User: The target is the protein component of ribonuclease P from Alphaproteobacteria. Where does this 65-residue minibinder sit on it?

Target: MAMPGFILQMRKRAEGEADGIRVGFTCSKKVGNAVARNRAKRRLREVARLALPDQGVDGMDYVLVGRQGSTAILPFCQLQDDFAKALGILHGKLR

Starting binder: QNFIVFPSPEVAAAVLRFLMQPGTYRLKDLHDMSPEAKAALKRLFAAAGVELGEDDEIENEVEPQ

The two are predicted to dock like this:
Amino acid sequence: MAMPGFILQMRKRAEGEADGIRVGFTCSKKVGNAVARNRAKRRLREVARLALPDQGVDGMDYVLVGRQGSTAILPFCQLQDDFAKALGILHGKLR
Amino acid sequence: QNFIVFPSPEVAAAVLRFLMQPGTYRLKDLHDMSPEAKAALKRLFAAAGVELGEDDEIENEVEPQ
């Protein structure tokens, strides 16, 4: 699911794989220079760290993909709100 | 809605399994990935604003759990 500041993908893991919540952060090196990429990944990591203990589903993989020109720039509160929104929408589709 | 739809559960699993492997990878070096899964990965990054070529690098980080 694409949000203004990232793309969120989730998948329930197969039985027999590791338990718990796993989170991945991915970007292409074409997204920006090392400073921009590191900032983008740090911001996504923090968003996930704050939200997933309460909103995460056990046994689920979450991957956040950095977006060119936005992940490093958008207000952090927007990233937070959008992540919570994306989780709500995607978890609702699991029902 | 801005959903990224995979063509099959198998393709989705292959893409996400790759993205959960920490490291830096070039698209041409993904020998275990089917052409269909590579195409899906390219579509994912196109949605992120990046057109991936075979020599372009993807950086995957995974939080320890």

Advisor: Its helices cover the target's sheet around V63 and V65, while one strand pairs with the sheet's edge, from target V23 to K29, beside a positively charged helix. All structures and outcomes here are computed rather than measured, so real binding may differ.

User: What do I4E, E61G and V62M do?

Advisor: The score is about level. G61 keeps the backbone hydrogen bond to target F25 but loses salt bridges to K41 and R45. Binder positions 4 and 62 had little contact to lose. Only improvements carry forward, so the start remains the running best.

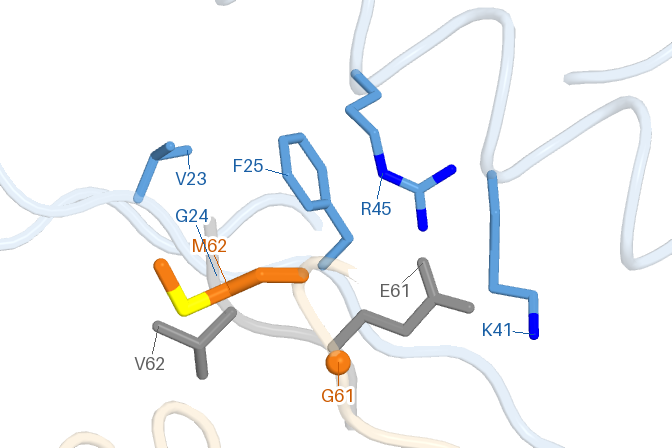
E61G and V62M near target V23, F25, K41 and R45, with old side chains gray, new ones orange and target residues blue. Throughout, dashed lines are the polar contacts of just the one model drawn; some don't hold up in repeat predictions, and the text doesn't count them.

User: And A47E?

Advisor: It makes no real difference. This second-helix residue now reaches target A2 and I7, while keeping its backbone bond to R67.

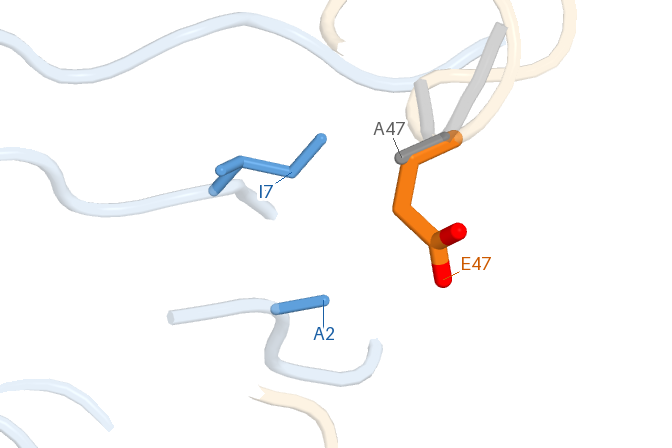
A47E beside target A2 and I7.

User: How about M20W, F45T and V62L?

Advisor: The modelled interface deteriorates. Threonine loses phenylalanine's contacts with target C27, S28 and V65. That is a plausible cause, since W20 retains methionine's partners and L62 stays peripheral, but it is not isolated.

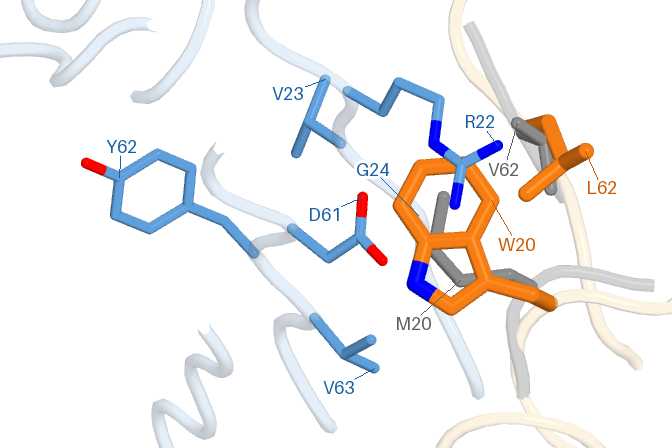
M20W and V62L near target R22, V23, D61 and V63.

User: What happens with Q1H?

Advisor: It roughly ties the running best. Histidine settles the binder's tip against target M1 and I89, to no evident benefit.

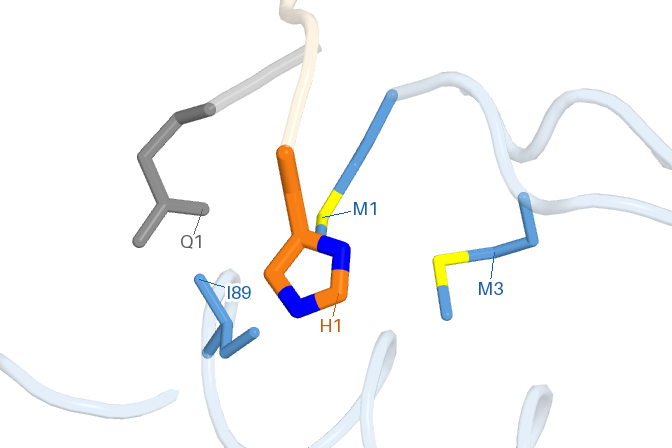
Q1H beside target M1 and I89.

User: What about L44Q, F45N and I58N?

Advisor: This variant is far inferior by the score, and cannot be placed reliably on the target. L44 and F45 had covered a patch including target I7 and V65, while I58 only grazed the sheet's edge. Making all three polar may spoil both that cover and the binder's core.

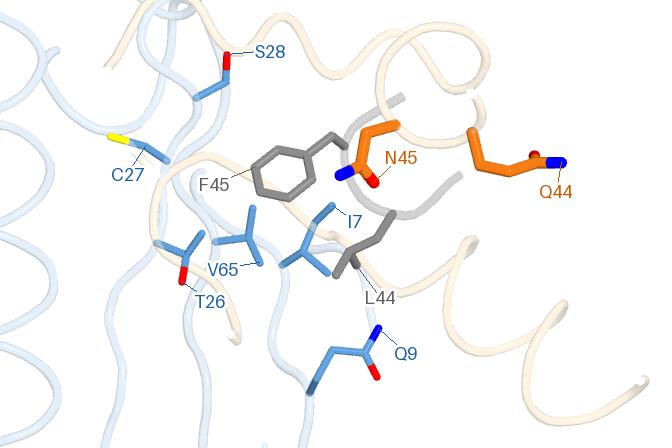
F45N and L44Q, laid onto the earlier pose, near target I7, Q9, C27 and V65.

User: How does the round with F3M, V5E and E63W go?

Advisor: The modelled interface improves, and all three changes enter the running best. W63 keeps the backbone pairing with target V23 and lies against F25, giving up a salt bridge to R45. Binder M3 holds target M1, L90 and K93 but loses I89, and E5 has no stable partner. The contacts don't reveal which change helps.

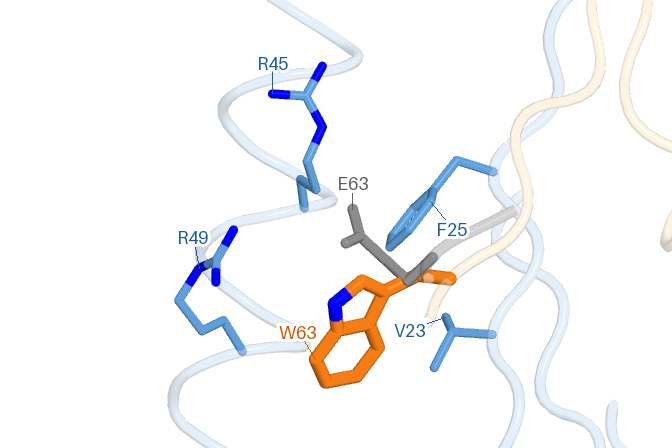
E63W among target V23, F25, R45 and R49.

User: What if N2K, A47W and N60V are added?

Advisor: The score holds steady. W47 gains contact with target A2 and I7, V60 loses the hydrogen bond to target T26, and K2 preserves its backbone pairing. Gain and loss may cancel, or both may matter little.

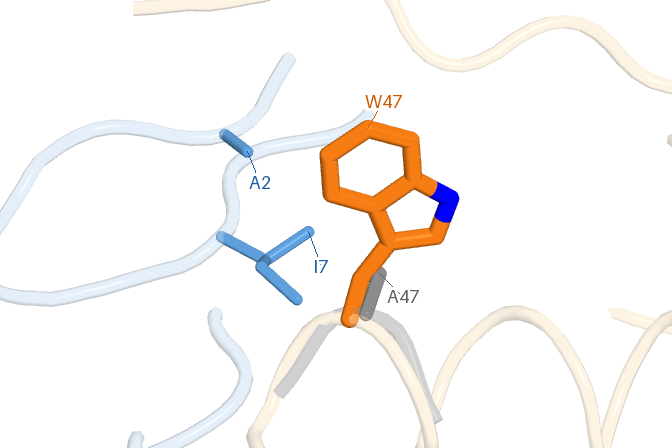
A47W beside target A2 and I7.

User: And A48Q alone?

Advisor: It is inferior by the score. Glutamine reaches target I7 and hydrogen-bonds to the backbone of V65 and G66, but alanine's backbone pairing with target Q68 disappears. A small side chain probably lets the second helix sit close.

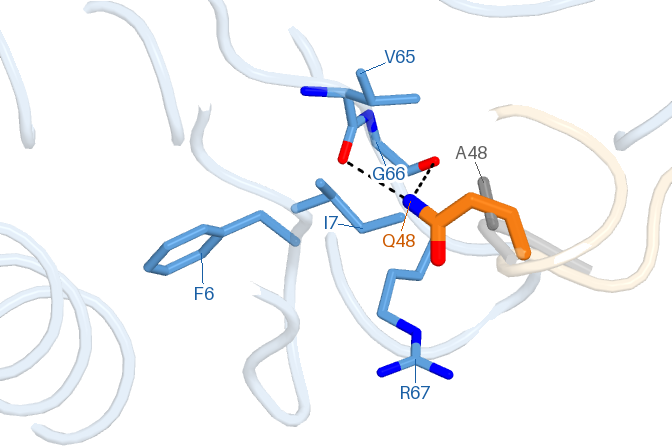
A48Q among target I7, V65, G66 and R67.

User: What comes of I4K, A48E and G49S?

Advisor: The modelled interface deteriorates. K4 loses isoleucine's contacts with target A2, I7 and Q9, and E48 lets go of target R67 and Q68. S49, like glycine, only brushes Q68. Charge seems ill suited to the snug sites at 4 and 48.

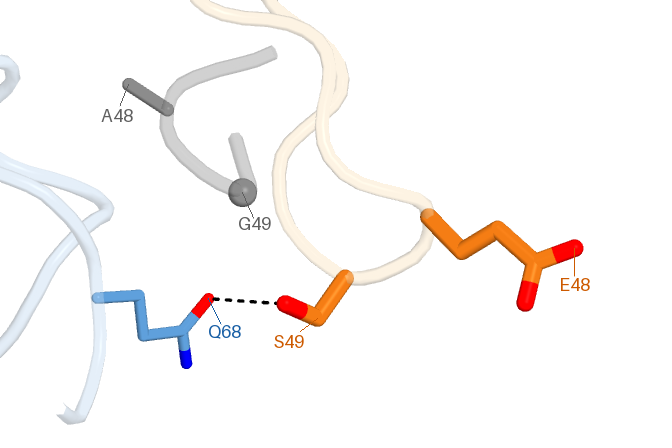
A48E and G49S near target Q68, with the old binder laid onto the new pose.

User: How do F6R, L19Q and E61D fare?

Advisor: By the score, they are inferior. R6 leaves target Q9, and the shorter D61 switches its salt bridge from target R45 to K41. Q19 adds hydrogen bonds to target Q9 and T26, but these may not repay placing an amide against the nonpolar V63.

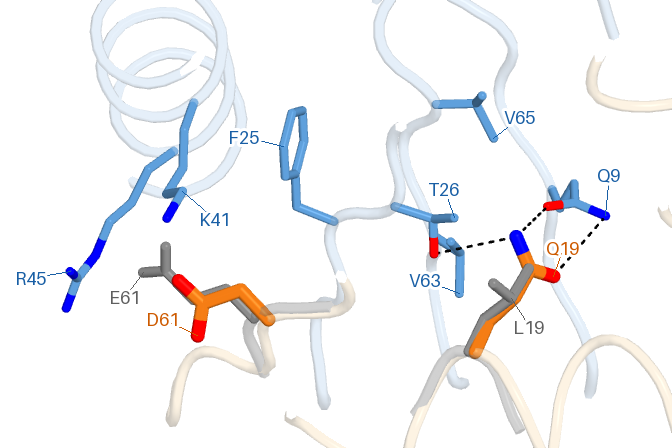
E61D and L19Q near target Q9, T26, K41, R45 and V63.

User: What about A13R, L16M and F45Y?

Advisor: The result is about even. Y45 keeps an aromatic ring on target V65 and adds hydrogen bonds to T26, C27 and S28, while M16 retains leucine's partners. R13 brings positive charge near target R11, possibly offsetting any gain.

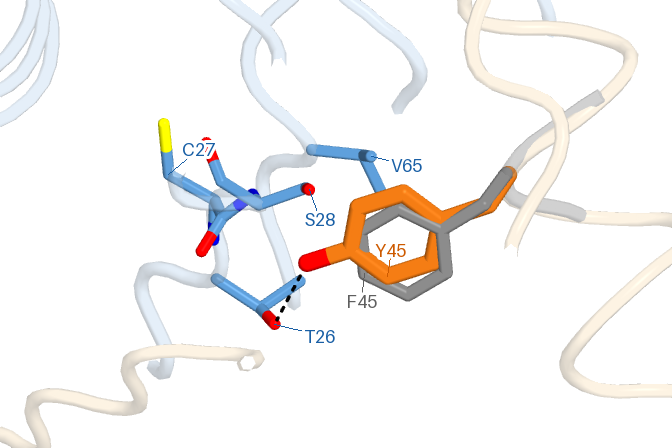
F45Y among target T26, C27, S28 and V65.

User: And P64R?

Advisor: The score barely moves. Arginine rests against target R22 as proline did, and new contacts from binder Q65 to target I21 and L52 bring no clear advantage.

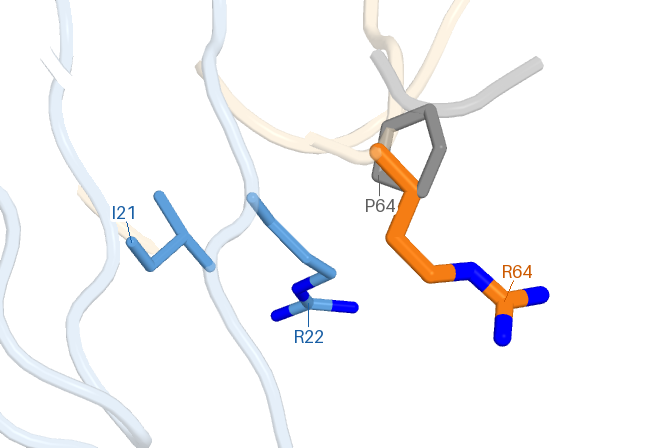
P64R beside target I21 and R22.

User: What does the round with M3H, E51D and W63E show?

Advisor: A deterioration of the modelled interface. H3 hydrogen-bonds to target K93 but abandons M1 and L90. E63 still touches target F25, though without an aromatic ring, and D51 keeps its backbone bond to target K30. Reduced nonpolar contact is a likely explanation.

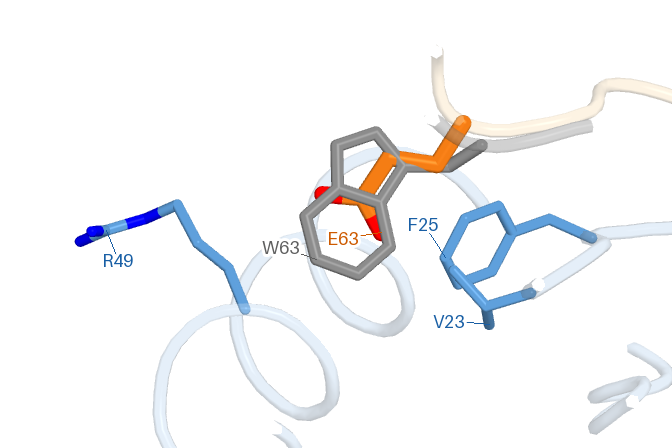
W63E among target V23, F25 and R49.

User: How does M20D do?

Advisor: It is inferior by the score. Methionine spread from the first helix across target R22, V23, G24, D61 and V63. Aspartate gains a salt bridge to R22, but lost packing and repulsion from target D61 probably outweigh it.

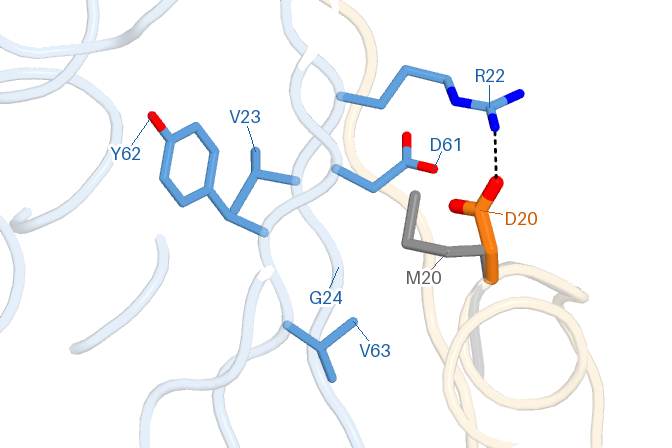
M20D among target R22, V23, D61 and V63.

User: And D56L, E59N and W63L?

Advisor: Here the modelled interface deteriorates. L56 forfeits the salt bridge to target K30, and N59 the one to target R37, although it hydrogen-bonds to K41. L63 still meets target F25. Strand pairing survives, suggesting a cost from the lost charges or the lost ring.

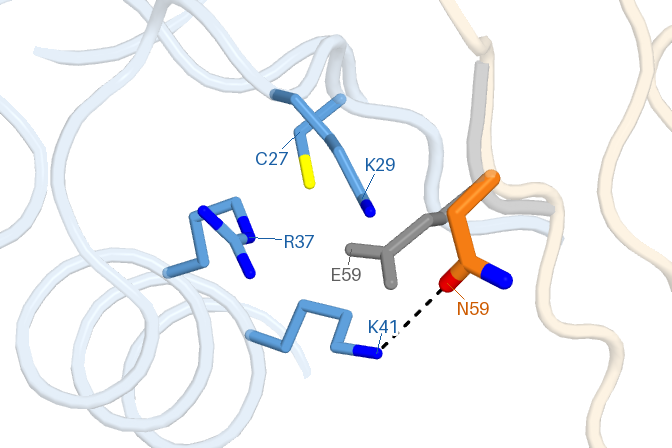
E59N among target C27, K29, R37 and K41.

User: What follows from F45V, G49K and V50R?

Advisor: The variant is inferior by the score. V45 scarcely reaches the patch around target V65, R50 puts positive charge beside target K30, and K49 stays marginal. Binder A48 also loses its pairing with target Q68. Both underfilling and repulsion could contribute.

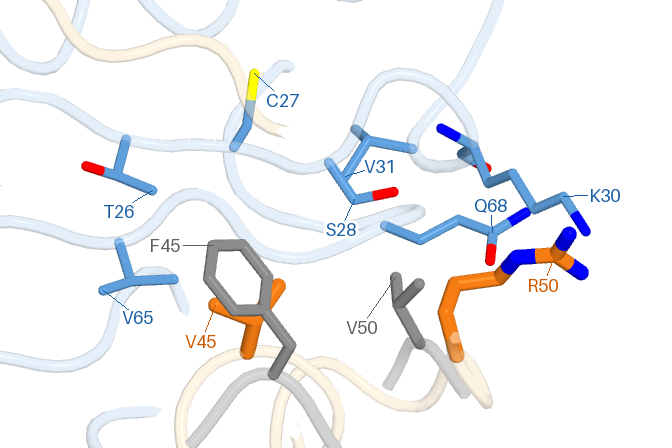
F45V and V50R near target T26, S28, K30 and V65.

User: How about A47M, G49H and E51D?

Advisor: They leave the score much the same. H49 gains a hydrogen bond to target R67, and M47 and D51 keep their backbone bonds, but binder L44 and F45 slip off target V65.

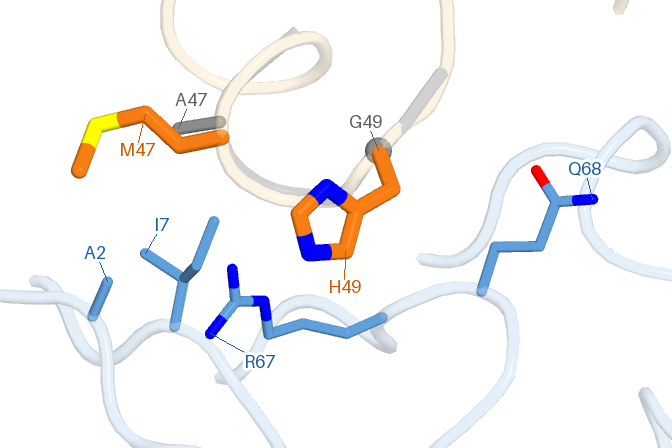
A47M and G49H near target A2, I7, R67 and Q68.

User: And A12K?

Advisor: It is superior by the score and joins the running best. Alanine had no lasting contact, whereas lysine reaches from the first helix to hydrogen-bond with the backbone of target M10. That may steady the helix, as binder A13 also regains contact with target R11.

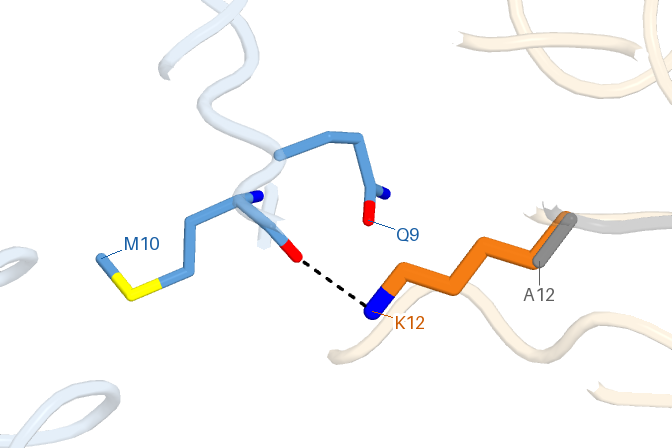
A12K beside target Q9 and M10.

User: Which design is best overall?

Advisor: The one carrying F3M, V5E, A12K and E63W. It is far superior to the start by the score, and its interface is confidently predicted.

Final binder: QNMIEFPSPEVKAAVLRFLMQPGTYRLKDLHDMSPEAKAALKRLFAAAGVELGEDDEIENEVWPQ

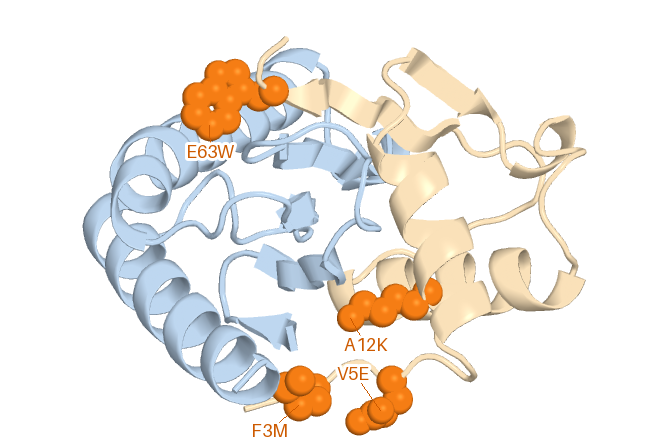
The final complex, with the target pale blue, the binder pale orange and side chains that differ from the start as orange spheres.

User: What does this target want from a binder?

Advisor: The predictions favor nonpolar cover of its sheet by binder L16, L19, M20, L44 and F45, with an aromatic ring at 45 and a small residue at 48. Lysine at 12 adds a bond to the target's backbone.

They also favor a paired strand from binder 57 to 63, with acidic residues at 56, 57 and 59 facing target K30, K29 and R37. Methionine at binder 3 and tryptophan at 63 look useful, though only the preferences at 12, 20 and 48 rest on single changes.

They argue against aspartate at 20, longer polar residues at 48, small or polar replacements over the sheet, and probably positive charge beside target K30. Extra contacts at binder position 1 or 47 bring no predicted gain.